Biochemist: What is the target, and where does the binder sit?

Structural biologist: It is the N-terminal Rossmann domain of ketol-acid reductoisomerase from Corynebacterium glutamicum. The site combines loops with neighbouring helices and strands. Every structure and outcome here reflects a computed picture of the interface, not a measurement.

Biochemist: The target sequence is: IELLYDADADLSLIQGRKVAIVGYGSQGHAHSQNLRDSGVEVVIGLREGSKSAEKAKEAGFEVKTTAEAAAWADVIMLLAPDTSQAEIFTNDIEPNLNAGDALLFGHGLNIHFDLIKPADDIIVGMVAPKGPGHLVRRQFVDGKGVPCLIAVDQDPTGTAQALTLSYAAAIGGARAGVIPT

The starting 68-residue minibinder is: MSRLFRALERMSEIAEDYDFEDEPDYEEFDALFEEVVEYFRKNPDDPEAARKAWEKFEEFLRKHGLEQ

Backbone model:
Amino acid sequence: IELLYDADADLSLIQGRKVAIVGYGSQGHAHSQNLRDSGVEVVIGLREGSKSAEKAKEAGFEVKTTAEAAAWADVIMLLAPDTSQAEIFTNDIEPNLNAGDALLFGHGLNIHFDLIKPADDIIVGMVAPKGPGHLVRRQFVDGKGVPCLIAVDQDPTGTAQALTLSYAAAIGGARAGVIPT
Amino acid sequence: MSRLFRALERMSEIAEDYDFEDEPDYEEFDALFEEVVEYFRKNPDDPEAARKAWEKFEEFLRKHGLEQ
């Protein structure tokens, strides 16, 4: 099996980006907390009235609406429920994307292939830790990590794999092994 | 793809599908998952570790009625 580790990653790539985590559930809390601990600037994007907003604020995050978070960020990790992702993309994310921004997903890109089609100048990829969110967080805190898949669907800049690997490292995945697909 | 990695992948899917928050077997699942991650970390392509991991995971699924 081909694996990438911390020595293969350039953590400064994700550290130089403004990251919005859209959704603060099991995976969202793990991604956001691990990224912040890795020195990444993070805001949480949620719909108005979301019950998750208080938990995110209690954890010390700035919470914006999804549209505001998308406008602020140049990397957006969409971790909202799968059934909501196309609507959130169309209404809140797509109008606020700029050339060279990245839209990332936490699992299989093909689930959304026909419903989420960013413009050609947007990086599209996946960073998928293979474990439940609480263990993604717990392993990270313990100095370990949960292995991750990474994938690139759209790469207008030629930098998408390096960026997704940097993100995966920032959440602890490169401590255990990152599999490019 | 590594059989150990496929075990972690399947375990992640099960945890996502069944929302263990209210299940009494939550701690047992976590312990098994961490054991399999440790097997993967030591040698992702170890056939004996993979066999042990799948055997334990399948037993967990049987014990808790999660088989497909």

Calling the best design so far the template, what happens with E16D/Y26M?

Structural biologist: Neither the binder's E16, in helix 1, nor Y26, in helix 2, steadily touches the target. The pair is predicted to weaken binding greatly. The candidate cannot be placed reliably, and the contacts don't explain why.

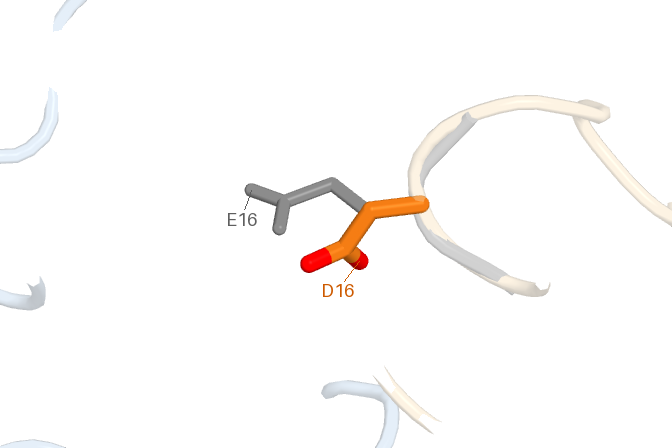
E16D overlaid on the template's pose, old side chain gray and new orange, with target residues (blue in close-ups) too distant to draw. Dashes in these pictures mark polar contacts in a single prediction; a bond that most other predictions lack is treated as absent in the text.

Biochemist: And S12N/F33L/F40W?

Structural biologist: In helix 1, S12 hydrogen-bonds to the target's G131 backbone. In helix 2, F33 covers target K130 to P132, L135 and V146, while F40 meets L3 and P147. Predicted affinity decreases sharply, with no dependable pose. Reshaping three contacting side chains may spoil the fit.

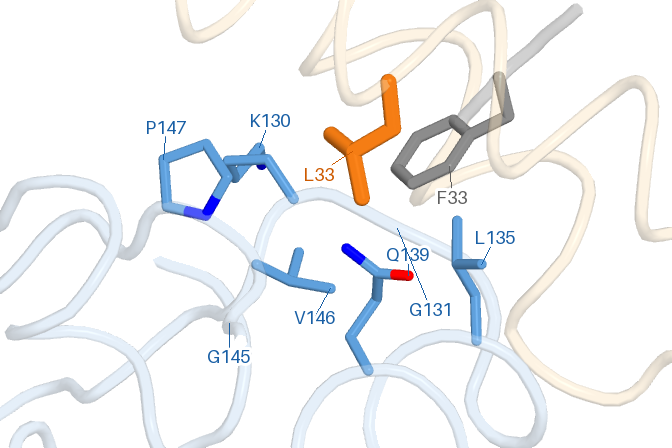
F33L with target K130, G131, L135 and V146.

Biochemist: What about S12T/F33H?

Structural biologist: Both original residues lie against the target's loop at K130 and G131. This is predicted to improve binding, and becomes the template. T12 hydrogen-bonds to the backbone of both, H33 to that of K130, and binder V37 gains contact with target P147. Satisfying exposed backbone groups probably helps, though neither change is isolated.

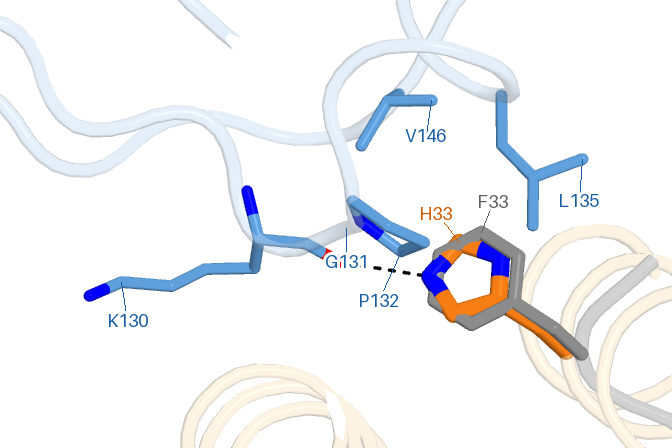
F33H with target K130, G131, P132, L135 and V146.

Biochemist: What does A15G/E16D do?

Structural biologist: A15, in helix 1, rests on target P132; E16 has no steady partner. The candidate is expected to be a weaker binder. D16 gains hydrogen bonds to target S26, Q27 and G133, but G15 only grazes P132. Lost packing and glycine's flexibility may outweigh those bonds.

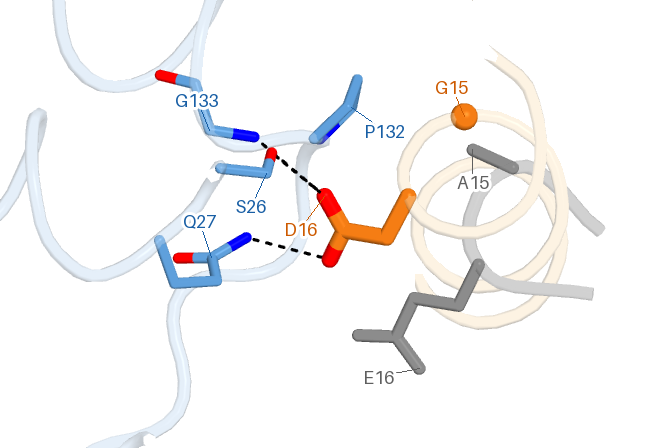
A15G/E16D with target S26, Q27, P132 and G133.

Biochemist: And T12Y/F40I?

Structural biologist: T12 bonds to the target's loop backbone, and F40 lies against its L3 and P147. The changes are predicted to impair binding severely. No reliable arrangement emerges; tyrosine may be too bulky beside the loop, and isoleucine may replace the ring poorly.

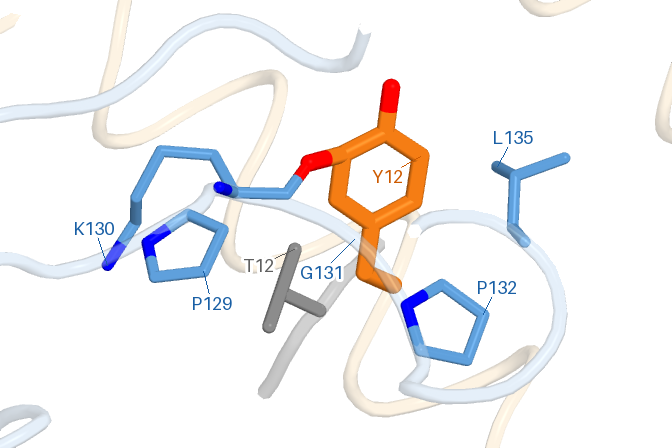
T12Y with target P129 to P132 and L135.

Biochemist: How about T12V/D45F?

Structural biologist: T12 has its two backbone bonds, and D45, in a binder loop, bonds to the backbone of target I1. Predicted affinity decreases steeply. V12 still touches K130 and G131 without hydrogen bonding, and F45 meets target L3. Binder A15 and P44 lose target P132 and I1, respectively. Valine resembles threonine in shape, so the missing hydroxyl is suspect, but D45F also removes a bond.

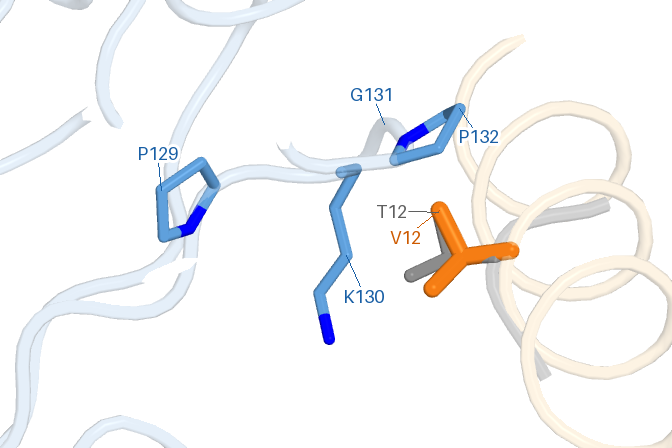
T12V with target P129 to P132.

Biochemist: What comes of L8Q/E16D/K52V?

Structural biologist: L8, in helix 1, contacts target P147; E16 and helix 3's K52 lack steady partners. This is expected to be a much weaker binder, with no trustworthy placement. Polar glutamine may suit the proline ring poorly.

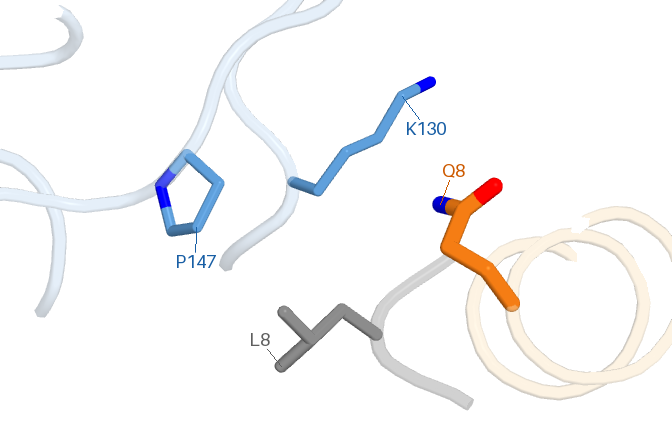
L8Q overlaid on the template's pose, with target K130 and P147.

Biochemist: And F5E/E21K/D45N?

Structural biologist: F5, in helix 1, nestles among target K130, P147, L149 and I179. In the binder's loops, E21 has no steady contact and D45 holds target I1. The combination is predicted to weaken binding greatly, leaving the pose uncertain. A charge is probably costly on that largely nonpolar patch.

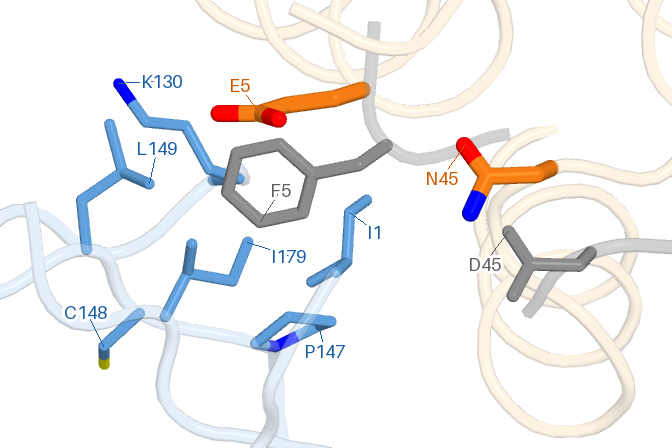
F5E/D45N with target I1, K130, P147, L149 and I179.

Biochemist: What about just F5E/E21K?

Structural biologist: F5 and E21 start as before, and D45 stays. Predicted affinity again decreases sharply, so the loss doesn't require D45N. E5 retains only target I179, while binder L8 loses target P147 and T12 its packing against K130. K21 makes no steady contact, leaving the lost ring the likelier cause.

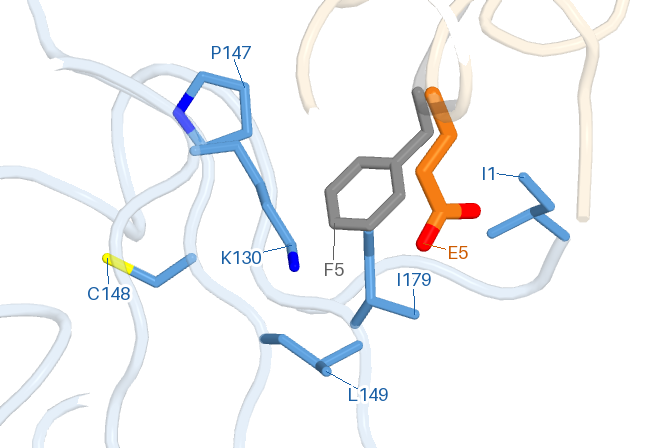
F5E with target K130, P147, L149 and I179.

Biochemist: And F5L/E9Q/D30L?

Structural biologist: F5 fills its patch, and E9, a turn along, leans on target K130. D30, in helix 2, hydrogen-bonds to target H134, touches L135 and forms a salt bridge with R138. These changes are predicted to impair binding. Q9 gains a hydrogen bond to K130 and binder H33 reaches target P132, but L5 keeps only L149 and I179, and L30 only L135. Reduced coverage and lost polar partners plausibly dominate.

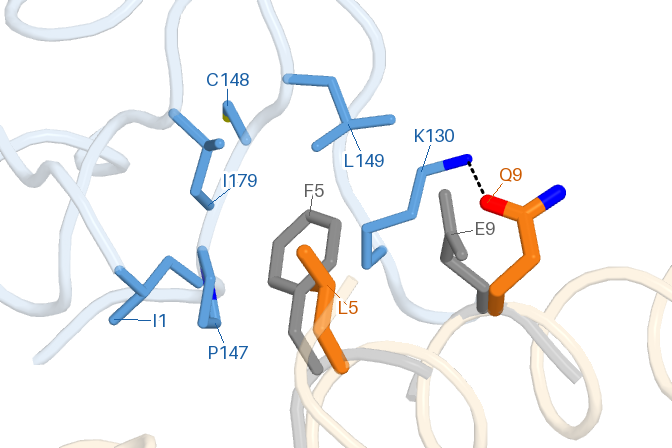
F5L/E9Q with target K130, P147, L149 and I179.

Biochemist: What does D25Q/Y26M/E34I do?

Structural biologist: All sit in helix 2. D25 and Y26 lack steady contacts, while E34 forms a salt bridge with target K144 in this template. Predicted affinity increases, making this the new template. M26 settles against target H134, I34 brushes L135, R138 and Q139, and Q25 stays unengaged. Extra nonpolar contact may help, but Y26M also appeared in the first candidate, and no single change can take credit.

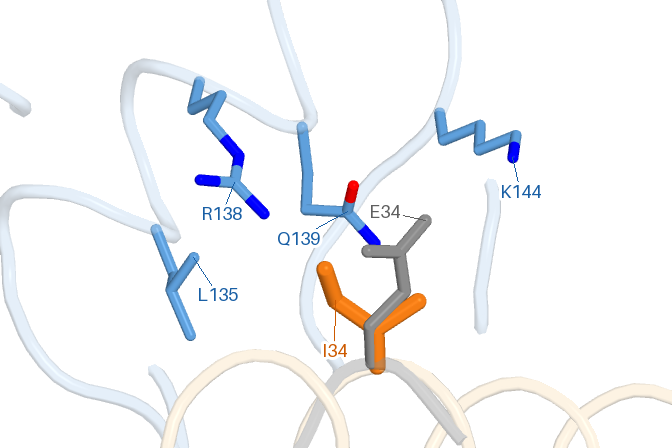
E34I with target L135, R138, Q139 and K144.

Biochemist: How about F5L/L8K/E9W?

Structural biologist: These helix 1 residues together cover target K130, P147, L149 and I179. The candidate is expected to be a far weaker binder. Its position is unresolved; losing a ring while adding charge and bulk nearby could disrupt this face.

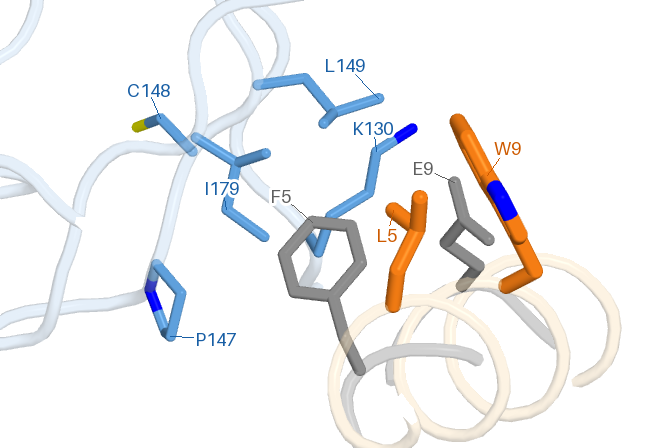
F5L/E9W overlaid on the template's pose, with target K130, P147, L149 and I179.

Biochemist: And E9K/A15V/V37A?

Structural biologist: The original residues touch target K130, P132 and P147, respectively. The set is predicted to impair binding heavily, with no convincing pose. Lysine might repel K130, valine crowd P132, or alanine fall short of P147.

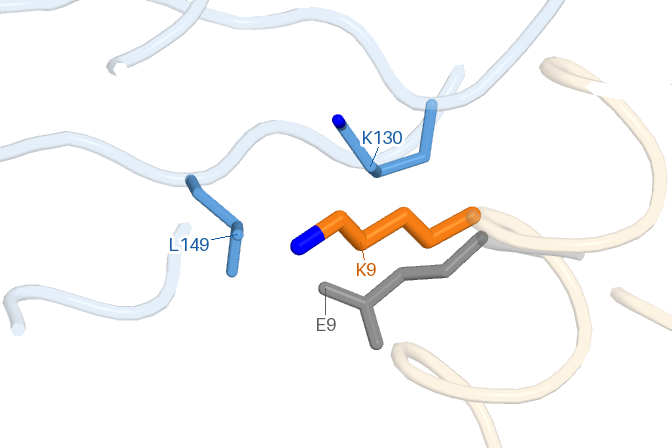
E9K with target K130 and L149.

Biochemist: What about L8Q/E16D on this template?

Structural biologist: L8 still rests on target P147, and E16 remains unengaged. Predicted affinity decreases greatly, even without K52V, and placement is again unreliable. Losing leucine's nonpolar contact is a plausible cause, although every candidate carrying E16D has also fallen behind.

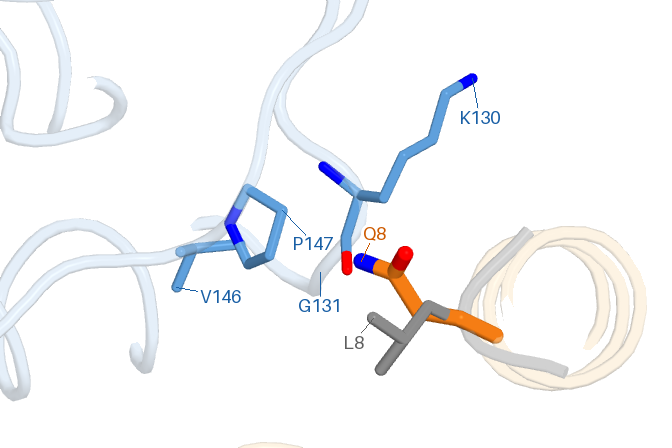
L8Q overlaid on the template's pose, with target K130, G131, V146 and P147.

Biochemist: And E9I/F29A/H33G?

Structural biologist: E9 touches target K130, F29 in helix 2 covers P132, and H33 bonds to the K130 backbone. This is predicted to weaken binding drastically. No pose is dependable, but removing two rings probably leaves the target's loop poorly supported.

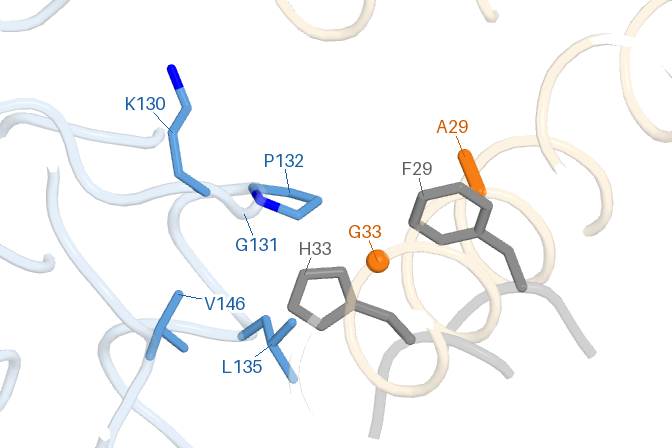
F29A/H33G with target K130, G131, P132, L135 and V146.

Biochemist: What happens with S2H/I34F/F40L?

Structural biologist: S2, near the binder's N-terminus, grazes target I1; I34 skims L135, R138 and Q139; F40 meets L3 and P147. A much weaker binder is expected. H2 sits against I1, F34 reaches target K144, and L40 keeps both partners. Binder F5 adds target C148 and E9 a salt bridge with K130, but T12 loses its packing against K130 and P44 against I1. The binder may shift unfavorably, though the contacts don't clearly explain so large a drop.

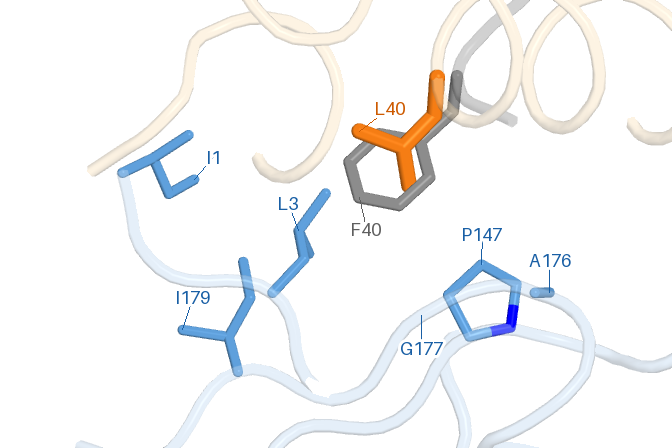
F40L with target I1, L3, P147 and A176.

Biochemist: Which design comes out best overall?

Structural biologist: The one carrying S12T/D25Q/Y26M/F33H/E34I, changes together predicted to strengthen binding greatly over the start. Its modelled interface is confident, and its sequence is: MSRLFRALERMTEIAEDYDFEDEPQMEEFDALHIEVVEYFRKNPDDPEAARKAWEKFEEFLRKHGLEQ

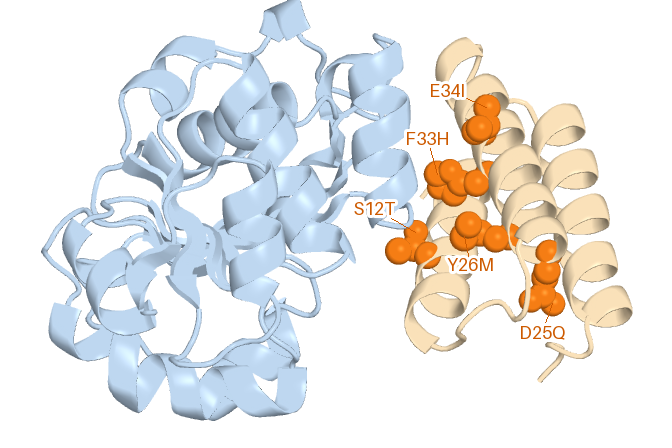
The final complex, target pale blue and binder pale orange, with side chains that differ from the start as orange spheres.

Biochemist: So what does this target want?

Structural biologist: The predictions favor hydrogen bonds to the target's K130 and G131 backbone, supplied by a compact T12 and by H33, surrounded by nonpolar packing. That means aromatic F5 against target L149 and I179, hydrophobic L8, V37 and F40 around target P147, and small A15 with aromatic F29 at target P132. At the edges, the best design sets M26 and hydrogen-bonding D30 against target H134, and P44 and D45 against target I1.

They disfavor charged or polar residues at binder positions 5 and 8, bulk or a missing hydroxyl at 12, glycine at the interface, and replacing F40. Because the changes all come in groups, each single-position preference remains an inference.